Changing a minibinder for a HEAT repeat protein

The target is a HEAT repeat protein from Methanomicrobiales: MVTTYFCPRCWHHETRPIATCPRCGHDLAAEDILTYEERLLSALSHPIREHRMIAIEILGRLRYQKAVPQIARIVETESDYFLVREGLKALMRIGGPDCDKILTSLSQHHHSPLIRVLAEEFLQKGEPCHSRSQ

The starting binder is: NLSEEEKLIRKFRNEISKKFRKIENELLREMEEALAEGDTEKLKKVDRILTAIERGYLEALKEIFRMFFRPQ

The predicted pose of the binder on its target:
Amino acid sequence: MVTTYFCPRCWHHETRPIATCPRCGHDLAAEDILTYEERLLSALSHPIREHRMIAIEILGRLRYQKAVPQIARIVETESDYFLVREGLKALMRIGGPDCDKILTSLSQHHHSPLIRVLAEEFLQKGEPCHSRSQ
Amino acid sequence: NLSEEEKLIRKFRNEISKKFRKIENELLREMEEALAEGDTEKLKKVDRILTAIERGYLEALKEIFRMFFRPQ
Repeated sequence: MVTTYFCPRCWHHETRPIATCPRCGHDLAAEDILTYEERLLSALSHPIREHRMIAIEILGRLRYQKAVPQIARIVETESDYFLVREGLKALMRIGGPDCDKILTSLSQHHHSPLIRVLAEEFLQKGEPCHSRSQ
Repeated sequence: NLSEEEKLIRKFRNEISKKFRKIENELLREMEEALAEGDTEKLKKVDRILTAIERGYLEALKEIFRMFFRPQ
């Protein structure tokens, strides 16, 4: 299998390293210095939902704090139940000072009643943002 | 020739995604109905089925695209 290089902005692919994405003009030369976590962070913008979900799940397992603002934006703005569920699970695993605030806001204000119920269930499981010690 | 493997991988992903989307939509409708009826036991049962199916689906995609999602 040949290594495939993806543009992190528009996800155009090549079988060779290139300096500039021919589709959107993005500067690709800087991508060689990204850490694994930084590549996953950029994948949160992937046009395919399942790639976004996989990136969210891995960033959650890595407890990557820098992903929290973008994952929070995803759970607050998206209507796709499964994408939001992955985001909430990742936020709970990463933890942090705003996790309970995000869950409470979603349970009260999200436009989807299924997502409101989901957020309430995470709050009721007792310790969504306290499980980091495990 | 090098792109033919990529075409095949994307074709399988697209076919699997279509099938999973149909299942997701049907079960989401059942969850919405259960919520509207106040049937919390049905809601939990359907959500468990969806969770199991979704996890299997994502694990399969990770294996298909592990070159992209693996550590350096």

All structures and binding effects here are computed predictions, not experimental findings.

The starting binder is the first parent sequence. Its E6, in helix 1, grazes target H13, and its R70, in the tail, makes a backbone hydrogen bond to target R39. Does E6D/R70P leave predicted affinity intact? Yes, and the parent stays. D6 still grazes H13 and P70 keeps the bond, which evidently needs no arginine side chain.

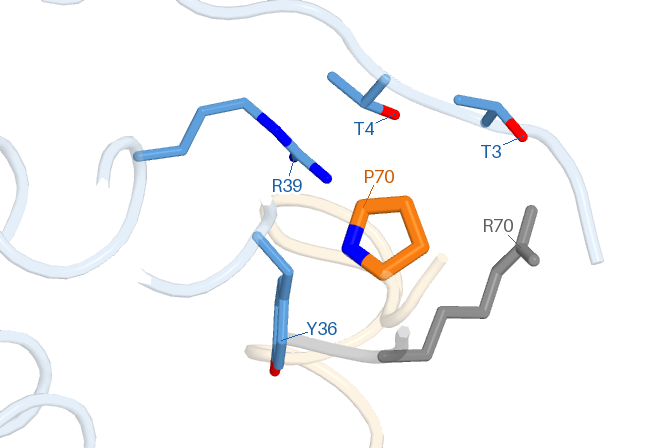
R70P near target Y36 and R39, with the old side chain gray, the new one orange and target residues blue. Only one of the repeated predictions is pictured each time, with dashes for its possible hydrogen bonds; a bond that most other predictions lack is treated as absent in the text.

Binder L28, in helix 1, rests against target Y81 and F82, and binder L50, in helix 2, also meets F82. Would L28P/L50N bind more weakly than the parent sequence, or more strongly? Far more weakly, by prediction. No reliable bound arrangement emerges. Proline may disrupt the helix, and polar asparagine is a poor partner for an aromatic ring, but their effects cannot be separated.

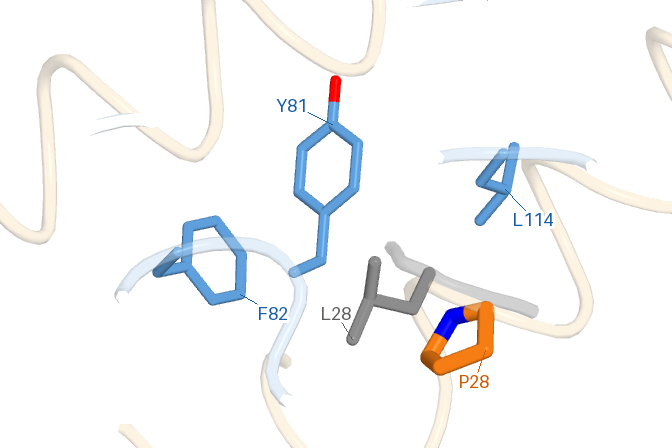
L28P, laid onto the parent's pose, near target Y81, F82 and L114.

Binder L61, in helix 2, lies against target E50, while R70 bonds to target R39. Is L61K/R70M a stronger or weaker predicted binder? Much weaker. K61 stays against E50 without forming a salt bridge, and M70 exchanges the bond for contact with target Y36. Since position 70 accepted proline, the likelier cause is a charge placed where leucine fitted.

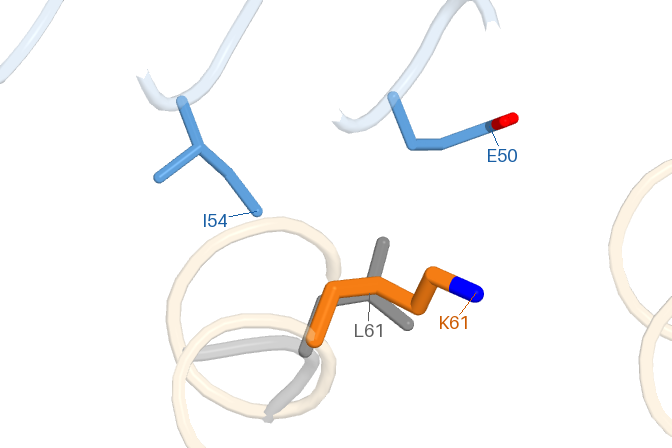
L61K near target E50 and I54.

Binder L2, in the opening loop, has no lasting target contact. Binder K62, in helix 2, touches target I54 and pairs with target E57, close to the like-charged R61. Hypothetically, would L2F/K62R make binding worse or better? Worse, the prediction says. F2 brushes target H13 and R62 keeps the lysine's partners, so the contacts leave the loss unexplained.

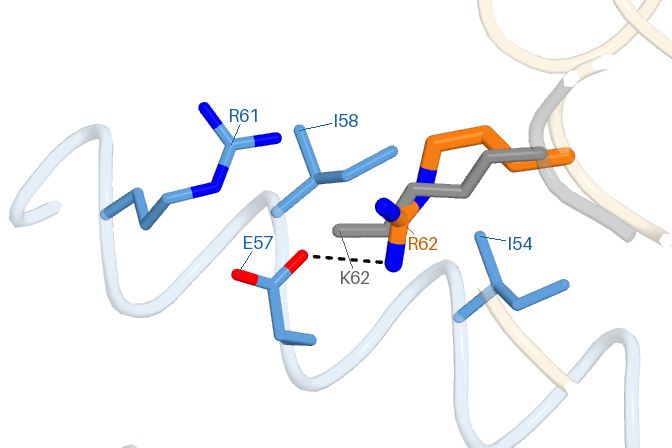
K62R near target I54, E57 and R61.

Binder E24, in helix 1, forms a salt bridge with target R49 and touches F82. Binder T51, in helix 2, hydrogen-bonds to target R85. Would one anticipate E24L/T51D to bind less well? No, better binding is predicted, and this becomes the parent sequence. L24 gives up the bridge but stays on F82, while D51 forms salt bridges with target R85 and K89. Leucine plausibly suits the ring and aspartate the basic patch, though either change could account for the gain.

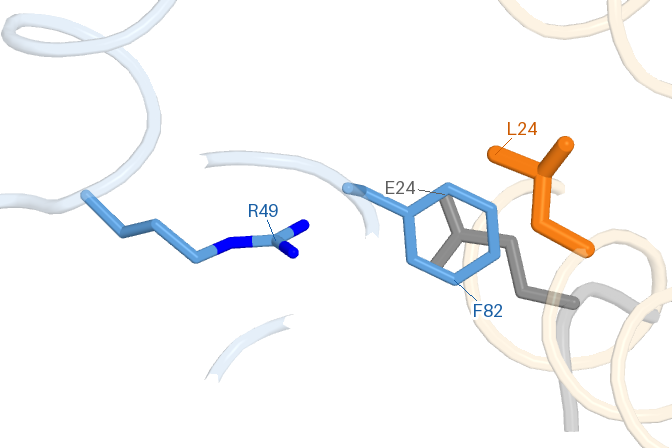
E24L near target R49 and F82.

Binder S17, in helix 1, just reaches target E50, and binder E63, in helix 2, has no steady partner. Does S17I/E63P leave predicted affinity intact? It actually increases, and both changes are carried forward. I17 settles against E50, and binder R13 gains contact with target I48. P63 stays clear of the target. Fuller packing by isoleucine is a plausible reason, although an indirect effect of the proline cannot be excluded.

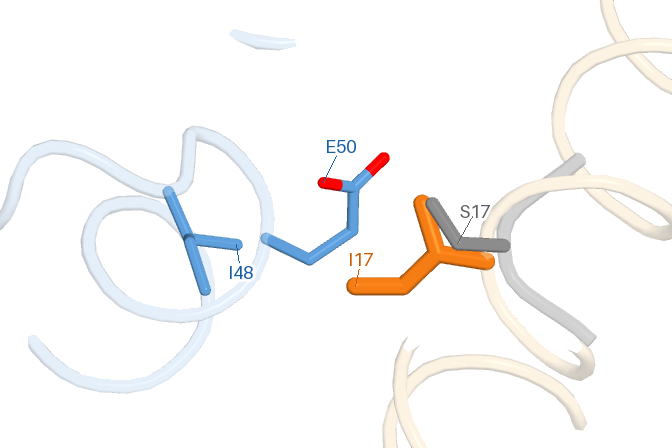
S17I near target I48 and E50.

At the binder's two ends, L2 has no steady partner and Q72 skims target T3. Would L2I/Q72T bind more weakly or more strongly? Probably neither; the predictions are roughly equal, and the parent stays. I2 remains free and T72 skims target R39, suggesting that neither end contributes much.

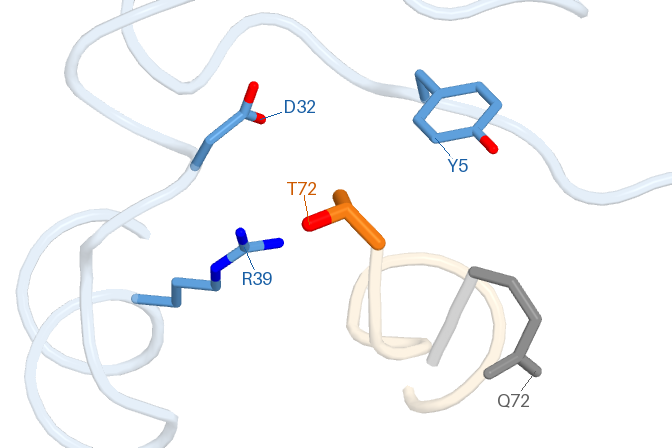
Q72T near target Y5, D32 and R39.

Binder E32, in helix 1, leans on target L114, while binder L2 is still unengaged. Is L2F/E32Q a stronger or weaker predicted binder? Neither, it is about on par and is not kept. F2 finds no partner, and Q32 holds the L114 contact, which apparently depends little on charge.

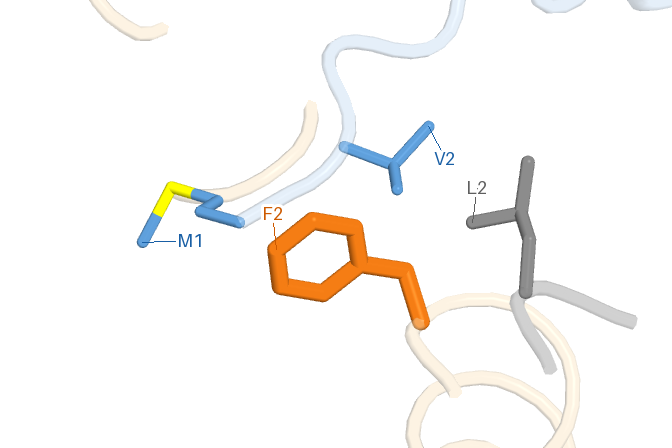
L2F near target M1 and V2, with the old binder laid onto the new pose.

In helix 2, binder E54 touches target M53 and pairs with R85, but sits near the like-charged E86. Binder Y57 lies against target E50 and hydrogen-bonds to it. Hypothetically, would E54I/Y57M make binding worse or better? Better, by prediction, making this the new parent sequence. Binder I54 only brushes target M53, F82, R85 and E86, while M57 lies against E50 and M53. Binder R55 gains salt bridges to target E57 and E86. Relief of repulsion and a snug methionine may both outweigh the lost polar bonds.

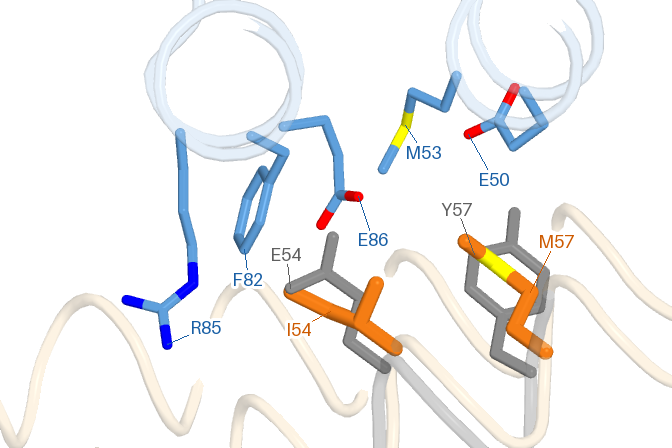
E54I/Y57M near target E50, M53, F82, R85 and E86.

Binder F68, at the end of helix 2, rests on target F6, and R70 now only grazes target R39. Would one anticipate F68A/R70K to bind less well? No, comparable binding is predicted, and the parent stays. A68 contacts target F6 and W11, and K70 has no steady partner. A large ring seems unnecessary at this edge.

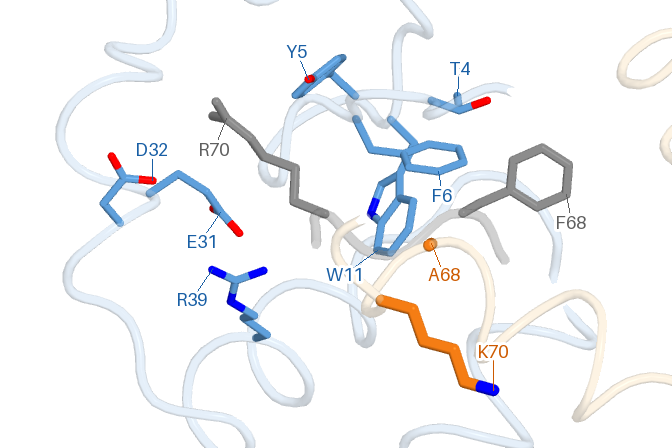
F68A/R70K near target F6, W11 and R39.

Binder L24 sits against target F82, and L28 against both Y81 and F82. Does L24Y/L28T leave predicted affinity intact? No, it drops. Y24 keeps F82 and adds hydrogen bonds to target R49 and E50, but T28 hardly reaches the rings, and binder L35 loses target L114. The new bonds probably fail to repay the thinner hydrophobic packing.

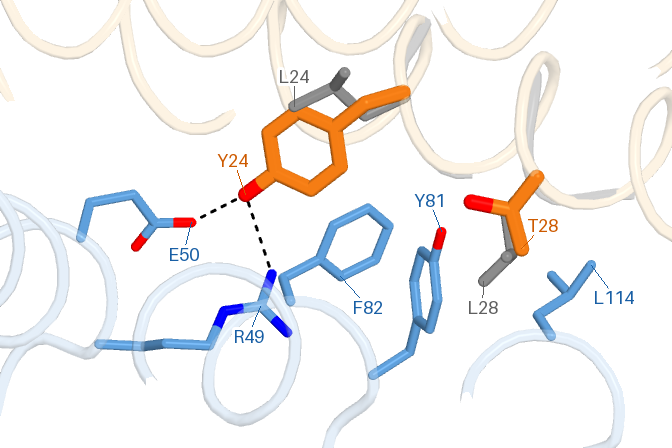
L24Y/L28T near target R49, E50, Y81 and F82.

Binder L35, late in helix 1, covers target P113, L114 and V117, while R70 grazes target R39. Would L35T/R70Y bind more weakly or more strongly? Probably neither; it is predicted to roughly match the parent, which stays. T35 only skims P113 and L114, and Y70 skims target Y36. This hydrophobic patch appears to be a minor contributor.

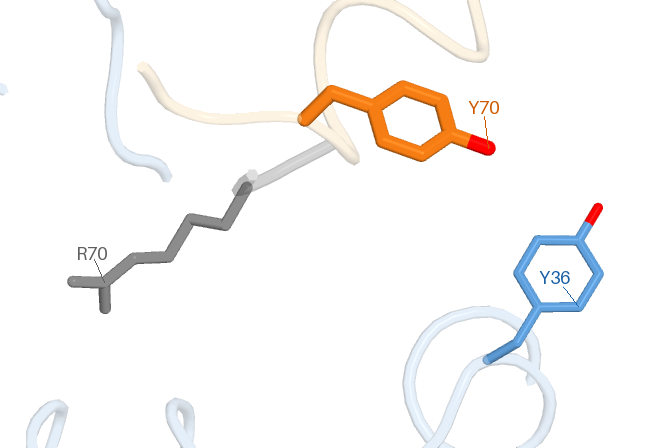
R70Y near target Y36, with the old binder laid onto the new pose.

Binder E5, in helix 1, has no steady partner, whereas F65, in helix 2, contacts target L40, A43, H51, I54 and A55. Is E5D/F65L a stronger or weaker predicted binder? Neither, it is about on par and is not adopted. D5 stays free and L65 retains only H51, while binder M67 picks up target W11. The contacts do not fully explain why losing so much packing costs so little.

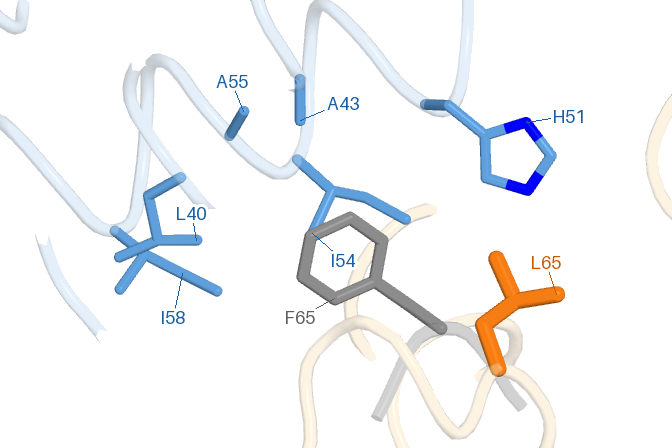
F65L near target L40, A43, H51, I54 and A55.

Binder L58, in helix 2, nestles against target M53, I54 and E57, and R70 grazes target R39. Hypothetically, would L58F/R70P make binding worse or better? Neither, by prediction, so the parent stays. F58 additionally reaches target E86, and P70 makes a backbone bond to R39. Binder R55, however, loses its bridge to E57 and nears the like-charged target R85, perhaps cancelling those gains.

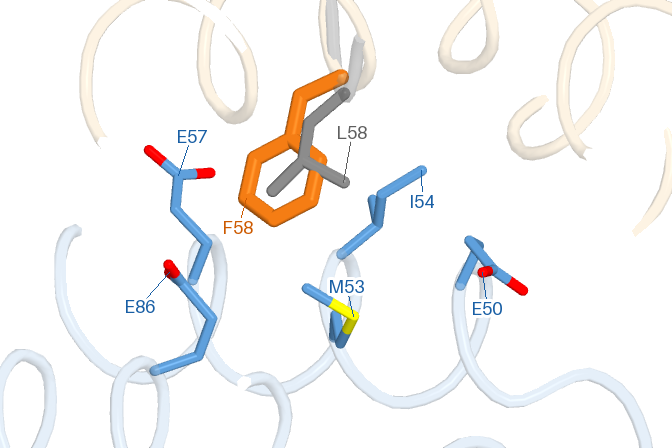
L58F near target M53, I54, E57 and E86.

Binder L35 covers target P113, L114 and V117, and D47, in helix 2, pairs with target R85. Would one anticipate L35W/D47E to bind less well? No, similar binding is predicted, and the parent is retained. W35 touches P113 and V117, while E47 keeps the salt bridge but approaches the like-charged target E121. Either acid seems able to serve R85, and extra bulk at 35 brings no evident benefit.

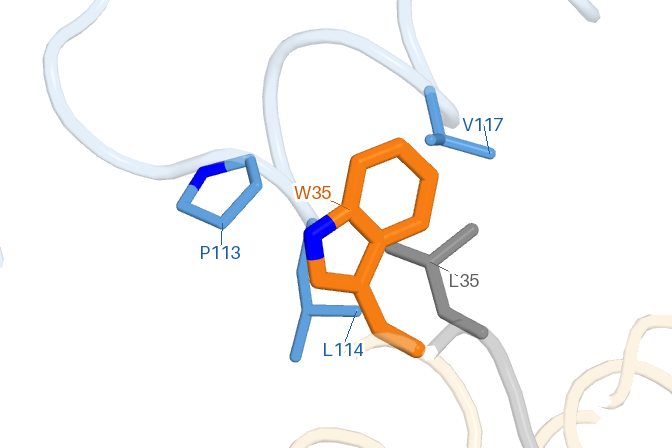
L35W near target P113, L114 and V117.

Binder E32 leans on target L114, and K62 touches target I54 and pairs with E57, near R61. Does E32I/K62R leave predicted affinity intact? Yes, with no gain to displace the parent. I32 only brushes L114, and R62 keeps the salt bridge but leaves I54. Since L2F and K62R have now each been tolerated apart, their earlier joint loss may reflect the pairing or the older parent.

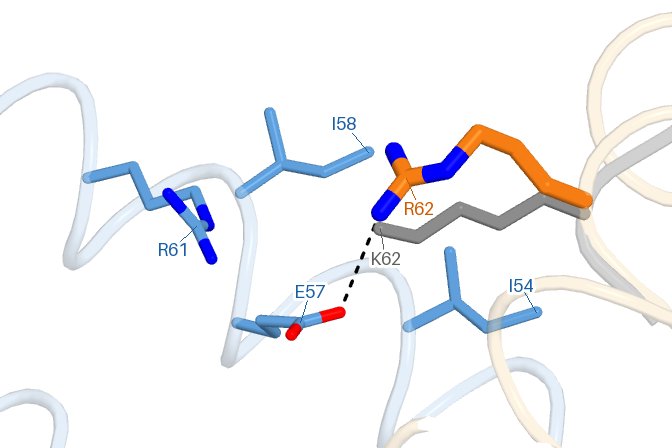
K62R near target I54, E57 and R61.

Binder L58 meets target M53, I54 and E57, and F68 rests on target F6. Would L58F/F68P bind more weakly or more strongly? Probably neither; predicted binding is about equal, and the parent stays. The binder shifts on the target, with F58 again reaching E86 and binder R55 again losing E57. P68 just skims target F6 and R39. Proline presumably does little harm so near the helix's end.

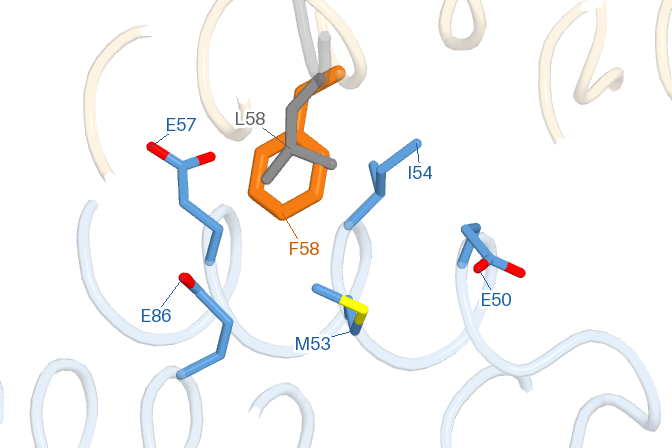
L58F near target M53, I54, E57 and E86.

Binder I54 lightly touches target M53, F82, R85 and E86, and R70 grazes target R39. Is I54V/R70K a stronger or weaker predicted binder? Neither, it is about level and is not kept. V54 still brushes all but R85, and K70 has no steady partner. This fits the idea that shedding the charge at binder position 54 matters more than filling the space.

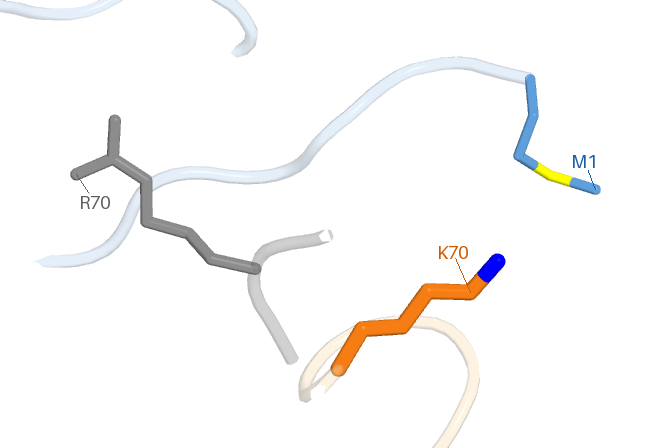
R70K near target M1, with the old binder laid onto the new pose.

Binder L28 lies against target Y81 and F82, while K62 touches target I54 and pairs with E57. Hypothetically, would L28Q/K62Q make binding worse or better? Far worse, according to the prediction. The binder shifts, and Q28 keeps F82 but trades Y81 for a hydrogen bond to target R49. Q62 loses steady contact altogether. Weakening a hydrophobic anchor and removing a salt bridge could each be responsible.

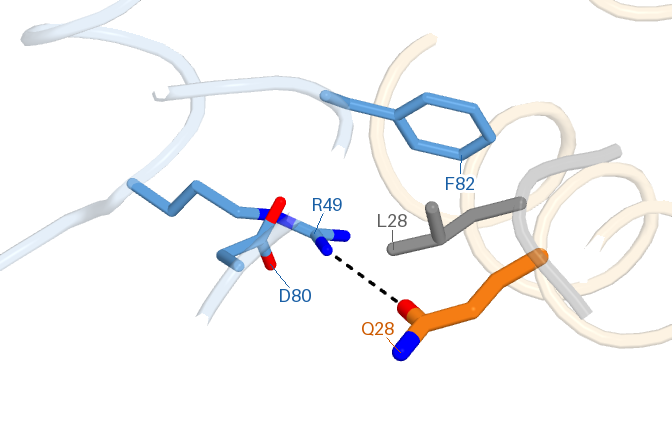
L28Q near target R49, D80 and F82, with the old binder laid onto the new pose.

The best design overall carries S17I/E24L/T51D/E54I/Y57M/E63P. It is predicted to bind far better than the starting binder, with a confidently modelled interface.

Its sequence is: NLSEEEKLIRKFRNEIIKKFRKILNELLREMEEALAEGDTEKLKKVDRILDAIIRGMLEALKPIFRMFFRPQ

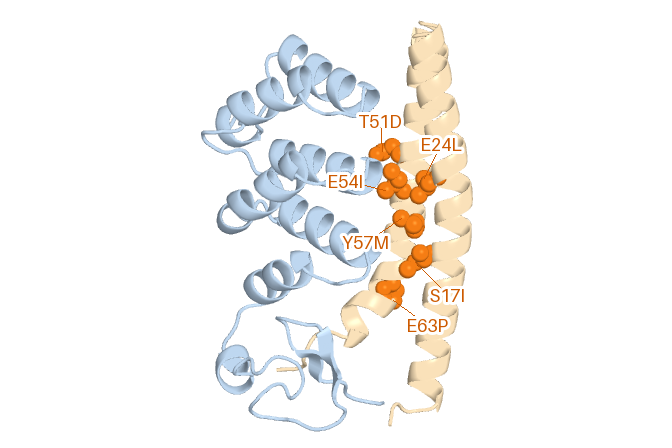
The final complex, with the target pale blue, the binder pale orange and the changed side chains as orange spheres.

What does this target want from a binder? The predictions favor leucines at binder positions 24, 28 and 50, covering target Y81 and F82. Every design that replaced L28 fared worse, though each carried a second change. They also favor nonpolar side chains at 17, 57, 58 and 61, along target E50, M53 and I54. Around these, the favored charges complement the target: acids at binder 47 and 51 for the R85 and K89 patch, bases at 55 and 62 for the E57 and E86 patch, and an uncharged residue at 54.

The binder's ends and positions 32, 35, 65 and 68 appear more forgiving. The predictions argue against proline or polar residues facing the target's aromatic pair, lysine at binder 61, and probably loss of the positive charge at 62. In these models, extra hydrogen bonds do not rescue a design that gives up its central hydrophobic packing.